The target was an AtuA-like ferredoxin-fold domain-containing protein.

Target sequence: MAKIVRDIAYVRSGDKGDVCTAGVIARTPADYAVLKASVTPAAVKSLYGDWVRGDVHCYPMDNIEAVVVVMERALGGGATKTLRLDQTGKSLGYALLRLPVLD

Starting minibinder: SNPEEMEAIARELLADPGKLRYMERLAERVMRDYPSMLRKNPEAAQMMYPFFTDVFAAVRAAQ

Modelled complex:
Amino acid sequence: MAKIVRDIAYVRSGDKGDVCTAGVIARTPADYAVLKASVTPAAVKSLYGDWVRGDVHCYPMDNIEAVVVVMERALGGGATKTLRLDQTGKSLGYALLRLPVLD
Amino acid sequence: SNPEEMEAIARELLADPGKLRYMERLAERVMRDYPSMLRKNPEAAQMMYPFFTDVFAAVRAAQ
């Protein structure tokens, strides 16, 4: 059984220019501890590969039991234009649902 | 953002009163702490607040 972020969290994502911001919200209090350990800049960078060319920052927000992920130089501008053209509405940040979790 | 995703979350919460109560508590904390969150990290605050309002709008729509 391979656990992923989808199993323990909800994700909300949005873009502003070439910066993708995603909120990763624990489904339960016990899940938040796992999210903090699993949602790291290195893990996110590894998941996204060449889709994120800049830095990754992860900000735990203990008060709301969520981790905010900021991905710089995401989508490369062109990816954002592609999403607009095909009208998918999906943000790059939703790939975080596939991030492996430590347990 | 994605209406299908919000509907799926709403159905999950309506099927599990414990999860619904937990999400209600988190929404309460977002509302309580929003001015501080906005000062410290405006992008995070502006991401998280609409998530909770969208989720509870979807819960109400599904009832």

All structures and changes in binding were predicted by computation, and none was measured experimentally.

## Variant 1: positions 26 and 51

The starting binder received p.Leu26Phe and p.Phe51Gln. Leu26 had rested against target Ile64 and Glu65, and Phe51 against target Tyr10, Arg12 and Ile25. The variant ranked far lower and was discarded. It could not be placed reliably on the target, so its contacts were unknown. Crowding at 26 or a polar amide replacing nonpolar packing at 51 may have contributed.

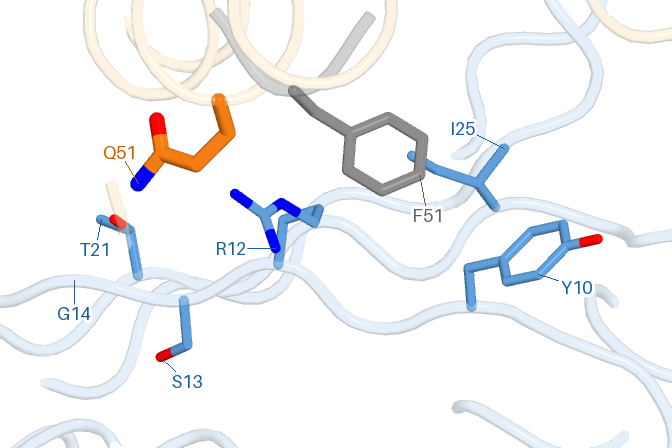
The p.Phe51Gln site, with the old side chain gray, the new one orange, and target residues including Tyr10, Arg12 and Ile25 blue. Each close-up shows one of several predicted models, with close polar atoms joined by dashes; only those that persist from model to model count as bonds in the text.

## Variant 2: positions 22 and 51

Here p.Tyr22Val accompanied p.Phe51Tyr. Tyr22 had lain along target Arg27, Thr28 and Pro29 and hydrogen-bonded to Glu65, while Phe51 covered target Tyr10, Arg12 and Ile25. A large predicted loss followed. Val22 only grazed target Ala26 and Arg27, and Tyr51 lost target Tyr10. Valine was probably too short to span the loop, and the added hydroxyl at 51 may have fitted poorly.

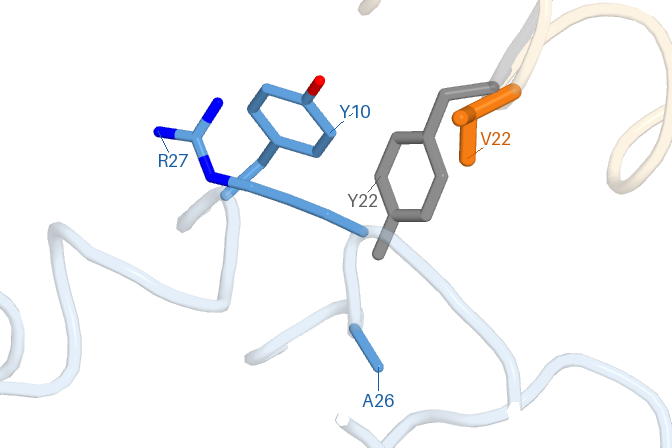
The p.Tyr22Val site near target Tyr10, Ala26 and Arg27, with the old binder laid onto the new pose.

## Variant 3: positions 47 and 51

The third helix took p.Met47Gln and p.Phe51Met. Met47 had touched target Arg12, Ser13 and Thr21, and Phe51 target Tyr10, Arg12 and Ile25. The modelled interface improved greatly, and this became the parent sequence. Gln47 hydrogen-bonded to target Thr21 and met Val68. Met51 kept the ring's partners and added target Val11 and Gly23. A flexible nonpolar chain may follow these strands better than a rigid ring, although neither substitution was tested alone.

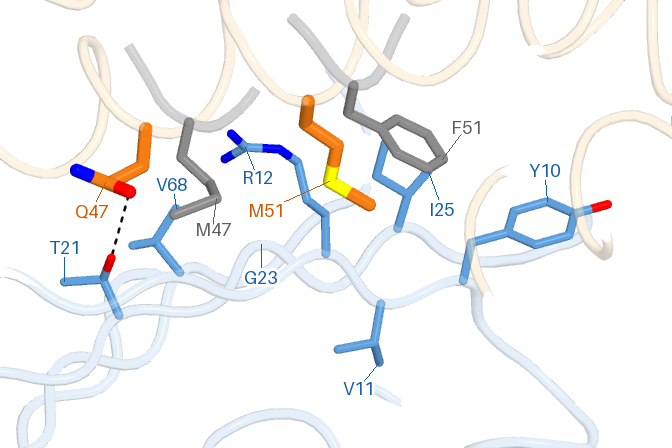
Substitutions p.Phe51Met and p.Met47Gln beside target Tyr10, Val11, Arg12, Thr21, Gly23, Ile25 and Val68.

## Variant 4: positions 5 and 41

The next pair was p.Glu5Ile and p.Asn41Leu. Glu5 had formed a salt bridge with target Arg6 and leaned on Tyr94, while Asn41, in a binder loop, touched target Tyr59. The predicted loss was large, and no dependable pose emerged. Isoleucine cannot form the salt bridge, which offered one possible explanation.

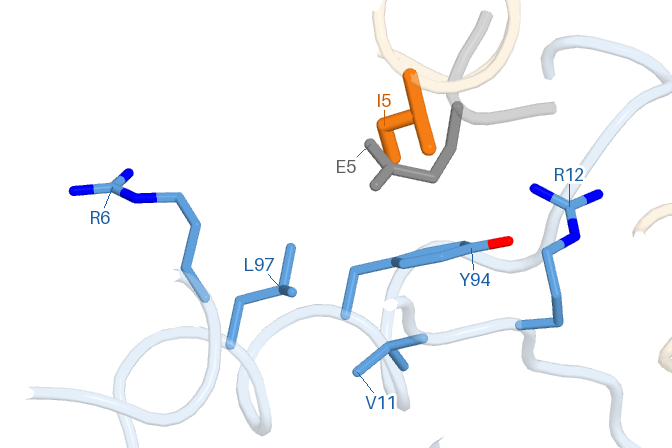
The p.Glu5Ile site with target Arg6, Tyr94 and Leu97.

## Variant 5: positions 1 and 22

This variant combined p.Ser1Trp and p.Tyr22Arg. Ser1 had shared a backbone hydrogen bond with target Ser13, and Tyr22 had hydrogen-bonded to target Ala26 and Glu65. It ranked lower than the parent sequence. Arg22 bonded to the backbone of target Ala26 and Arg27 and formed a salt bridge with Glu65, whereas Trp1 made only glancing contacts. The lost terminal hydrogen bond seemed the likelier cost.

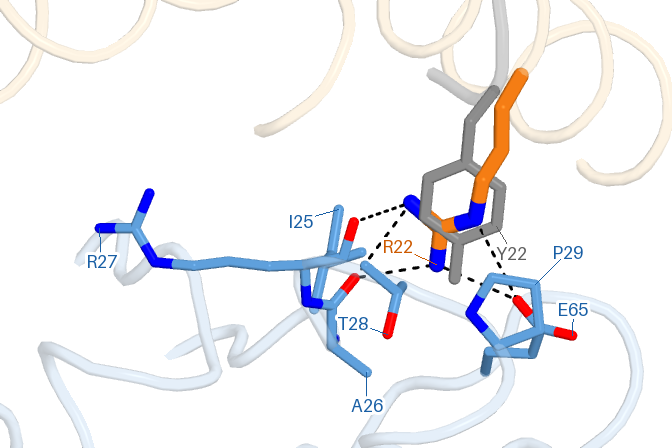
The p.Tyr22Arg site with target Ala26 to Pro29 and Glu65.

## Variant 6: positions 22 and 51

Substitution p.Tyr22Arg was repeated with p.Met51Lys. Tyr22 had lined the target's Arg27 loop, and Met51 had covered target Tyr10, Val11, Arg12, Gly23 and Ile25. The modelled interface deteriorated sharply. Arg22 made the same contacts as in variant 5, but Lys51 touched only target Arg12, Ala22 and Gly23. A positive charge was probably ill suited to a partly nonpolar patch beside an arginine.

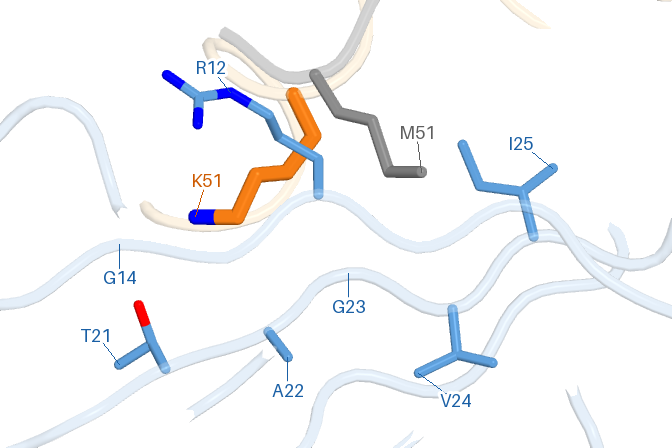
The p.Met51Lys site with target Arg12, Ala22, Gly23 and Ile25.

## Variant 7: positions 13 and 44

Before p.Leu13Ile and p.Ala44Gly, Leu13 had just brushed target Tyr10, and Ala44 had sat against target Tyr59, Met61 and Val68. The pair produced a large predicted loss. Ile13 remained peripheral, Gly44 retained little contact, and binder Glu5 lost its salt bridge to target Arg6. Glycine may have both removed useful packing and loosened the third helix.

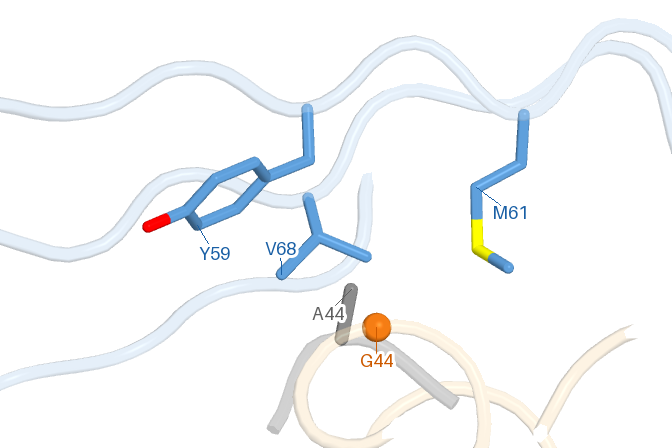
The p.Ala44Gly site facing target Tyr59, Met61 and Val68.

## Variant 8: positions 2 and 51

Substitutions p.Asn2Asp and p.Met51Trp replaced an asparagine touching target Lys90 and Tyr94 and the methionine lying across the target's strands. The modelled interface deteriorated. Asp2 gained a salt bridge to target Lys90 but lost Tyr94. Trp51 kept target Tyr10, Arg12 and Ile25 but missed Val11 and Gly23, again suggesting that rings fitted this surface less closely than methionine.

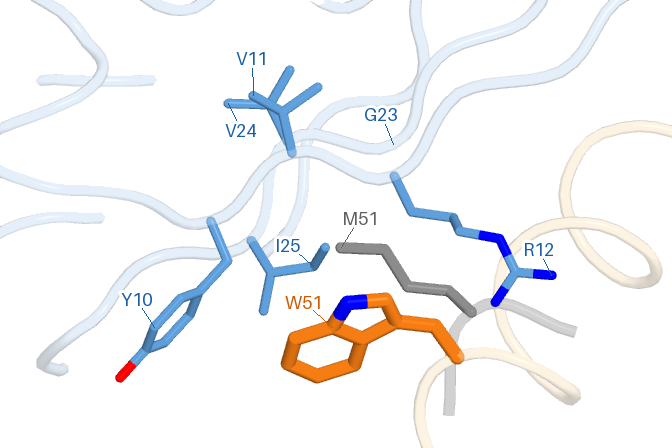
The p.Met51Trp site with target Tyr10 to Arg12 and Gly23 to Ile25.

## Variant 9: positions 30 and 37

In the second helix, p.Val30Ile and p.Met37Leu altered the residues contacting target Ile64 and Met61, respectively. The variant ranked far lower and had no trustworthy pose. Both substitutions preserved nonpolar character, and no contacts were available to explain the result.

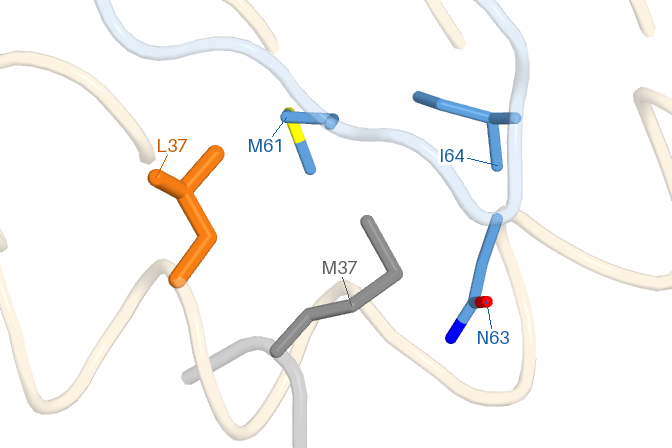
The p.Met37Leu site near target Met61, Asn63 and Ile64.

## Variant 10: positions 51 and 54

Here p.Met51Ala was paired with p.Asp54Met. Met51 had spanned the target strands bearing Tyr10 and Ile25, and Asp54 had formed a salt bridge with target Arg12. A large predicted loss resulted, with the binder's placement left uncertain. Removing both nonpolar bulk and a complementary charge around target Arg12 was a plausible cause.

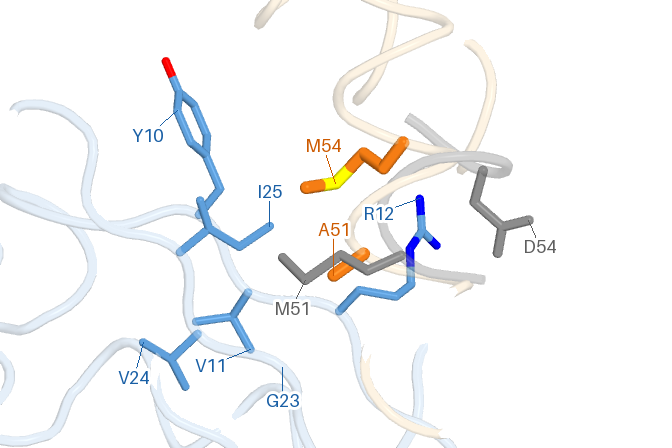
Substitutions p.Met51Ala and p.Asp54Met with target Tyr10, Arg12 and Ile25.

## Variant 11: positions 22 and 30

This variant joined p.Tyr22Arg to p.Val30Phe. Tyr22 had contacted target Ala26 to Pro29 and Glu65, and Val30 target Ile64. It ranked higher and became the parent sequence. Arg22 again bonded to the target backbone and paired with Glu65. Phe30 and binder Phe52 both met target Ile64, and binder Lys19 no longer lay near the like charge of target Arg27. Fuller packing around Ile64 and better charge pairing could each have helped.

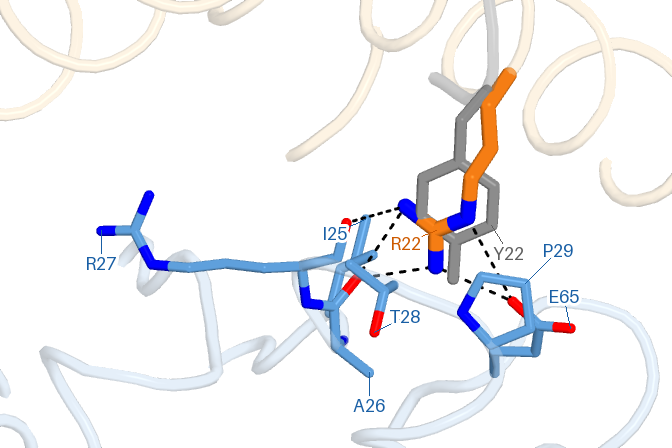
The p.Tyr22Arg site beside target Ala26, Arg27 and Glu65.

## Variant 12: positions 23 and 41

Substitutions p.Met23Phe and p.Asn41Glu came next. Met23 had touched target Tyr10 and Ile25, and Asn41 target Tyr59. The ranking was essentially unchanged, and the parent sequence was retained. Both new residues kept the same partners, suggesting room for a ring at 23 and a charge at 41.

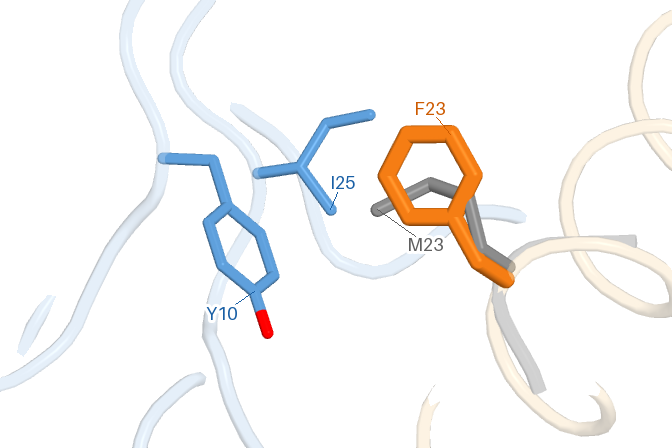
The p.Met23Phe site with target Tyr10 and Ile25.

## Variant 13: positions 2 and 12

The first helix received p.Asn2Val and p.Glu12Asp. Asn2 had rested on target Tyr94, while Glu12 hydrogen-bonded to target Tyr10 and formed a salt bridge with Arg27. The modelled interface held about steady, and neither was adopted. Val2 made only faint contact, but Asp12 preserved both polar interactions, so the shorter acid apparently sufficed.

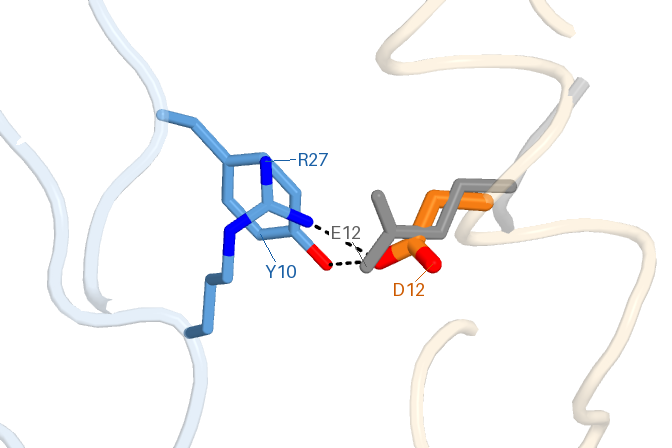
The p.Glu12Asp site with target Tyr10 and Arg27.

## Variant 14: positions 29 and 54

Both p.Arg29Lys and p.Asp54Glu conserved charge. Arg29 had hydrogen-bonded to the backbone of target Asn63, and Asp54 had paired with target Arg12. There was no clear predicted gain or loss, so the parent sequence stood. Lys29 touched target Asn63 without the hydrogen bond, and Glu54 kept the salt bridge. Charge probably mattered more than length at 54.

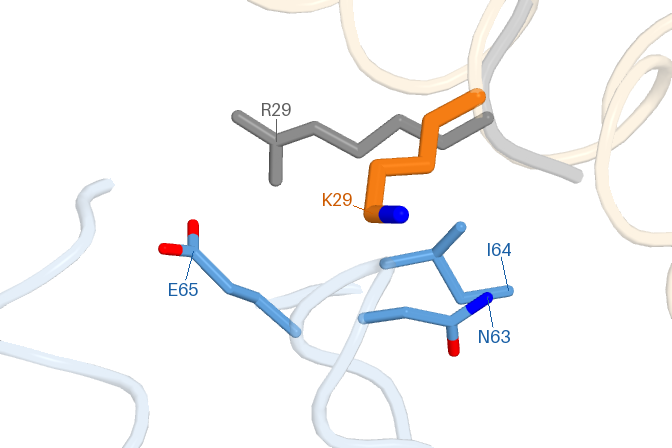
The p.Arg29Lys site with target Asn63, Ile64 and Glu65.

## Variant 15: positions 22 and 48

This variant carried p.Arg22Trp and p.Met48Leu. Arg22 had bonded to target Ala26, Arg27 and Glu65, and Met48 had reached target Gly23, Ile25, Met61, Ile64 and Val68. A predicted loss followed. Trp22 lay against target Pro29 and Glu65 without polar bonds, and Leu48 no longer reached target Gly23 or Ile25. Either the missing bonds or leucine's shorter reach could have been responsible.

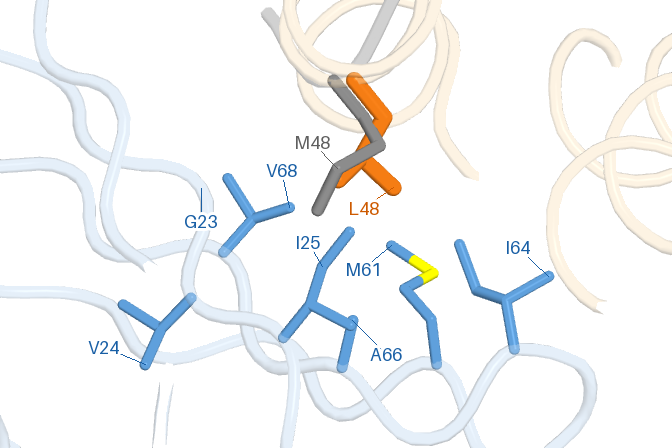
The p.Met48Leu site among target Gly23, Ile25, Met61, Ile64 and Val68.

## Variant 16: positions 22 and 47

The reversion p.Arg22Tyr came with p.Gln47Ile. Arg22 had linked the target's backbone and Glu65, and Gln47 had hydrogen-bonded to target Thr21. The variant ranked about level and was not kept. Tyr22 lined the target loop and hydrogen-bonded to Glu65, while Ile47 contacted target Thr21 and Val68. Nonpolar packing seemed able to replace the hydrogen bond at 47.

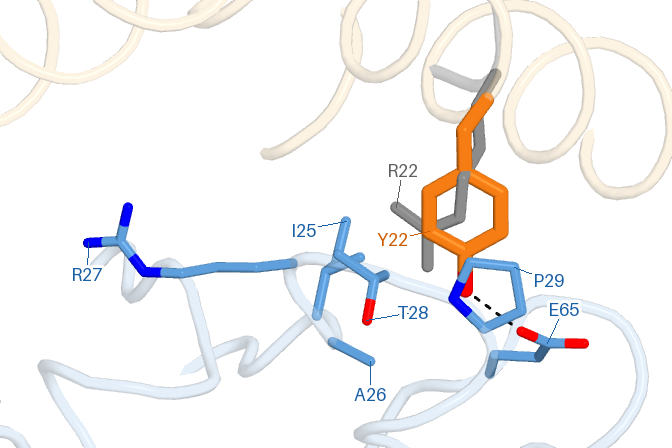
The p.Arg22Tyr site with target Arg27, Thr28, Pro29 and Glu65.

## Variant 17: positions 6 and 9

Substitutions p.Met6Tyr and p.Ile9Phe put rings in the first helix, where Met6 had touched target Arg12 and Ile9 target Tyr10. The modelled interface deteriorated markedly. Both rings kept those partners, but binder Glu12 and Met23 lost packing against target Tyr10, and binder Gln47 switched its hydrogen bond from target Thr21 to the Arg12 backbone. The added bulk may have displaced neighbouring contacts.

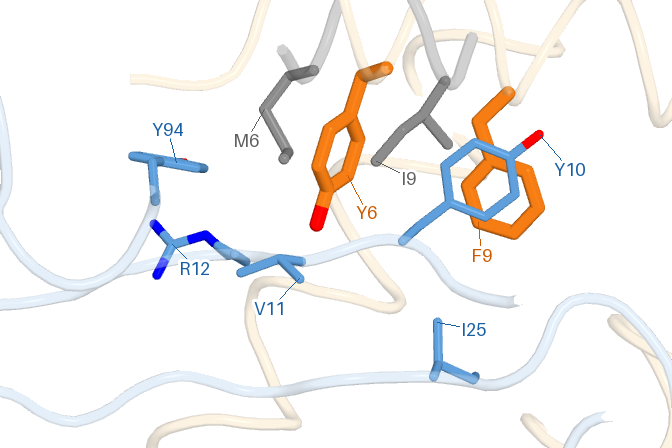
Substitutions p.Met6Tyr and p.Ile9Phe with target Tyr10, Arg12 and Tyr94.

## Variant 18: positions 2 and 47

In p.Asn2Gln and p.Gln47Leu, the outgoing residues had contacted target Tyr94 and Thr21, respectively. Predicted binding was much the same, leaving the parent sequence in place. Gln2 hydrogen-bonded to target Tyr94 and touched Arg12, while Leu47 met target Thr21 and Val68. The hydrogen bond at 47 again appeared dispensable.

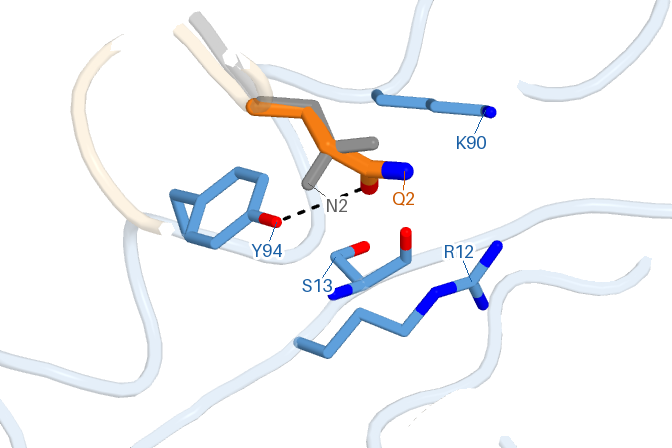
The p.Asn2Gln site with target Arg12, Ser13, Lys90 and Tyr94.

## Variant 19: positions 22 and 47

Here p.Arg22Tyr was combined with p.Gln47Ala, replacing the salt-bridge partner of target Glu65 and the hydrogen-bond partner of target Thr21. The ranking hardly moved, and neither was carried forward. Tyr22 hydrogen-bonded to target Glu65, and Ala47 still touched target Thr21. This tolerance hinted that binder Met51 and Phe30 underlay the earlier predicted gains, although no variant isolated either.

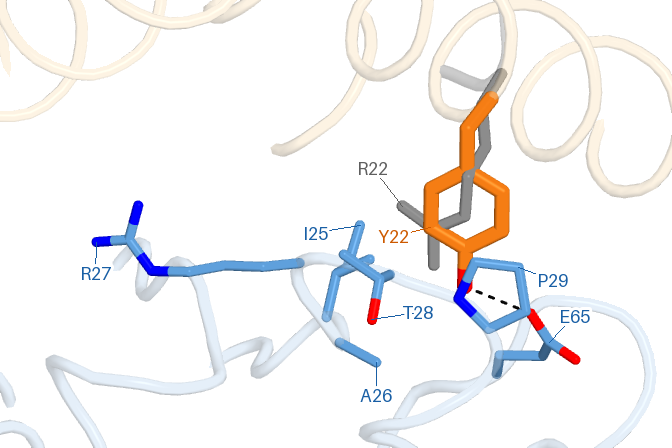
The p.Arg22Tyr site alongside target Ile25 to Pro29 and Glu65.

## What the predictions favored

The best design was variant 11, which carried p.Tyr22Arg, p.Val30Phe, p.Met47Gln and p.Phe51Met. It ranked far higher than the starting binder, and its interface was confidently predicted.

Final sequence: SNPEEMEAIARELLADPGKLRRMERLAERFMRDYPSMLRKNPEAAQQMYPMFTDVFAAVRAAQ

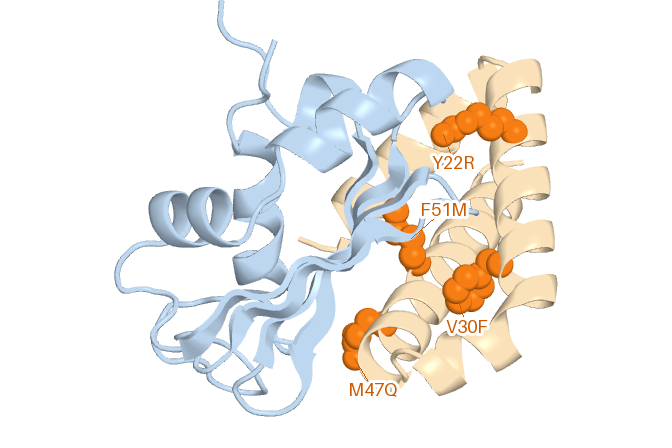
The final complex, with the target pale blue, the binder pale orange and side chains differing from the start as orange spheres.

Because substitutions came in pairs, preferences at single positions remained inferences. The predictions favored a nonpolar core, with flexible methionines at binder positions 48 and 51 over the target strands around Ile25. Alanine at 44, methionine at 37 and phenylalanine at 30 extended this core across target Tyr59, Met61 and Ile64.

Around the core, they favored acids at binder positions 5, 12 and 54, facing target Arg6, Arg27 and Arg12, respectively. Position 22 suited arginine or tyrosine, both able to line the target loop and bond to Glu65. Binder positions 2, 23, 29 and 47 tolerated some variation.

The predictions argued against polar, charged, tiny or aromatic residues at binder position 51, valine or tryptophan at 22, glycine at 44, paired rings at 6 and 9, and removal of the acids at 5 and 54. Even conservative exchanges of methionine for leucine, at 37 and 48, appeared only in lower-ranked variants.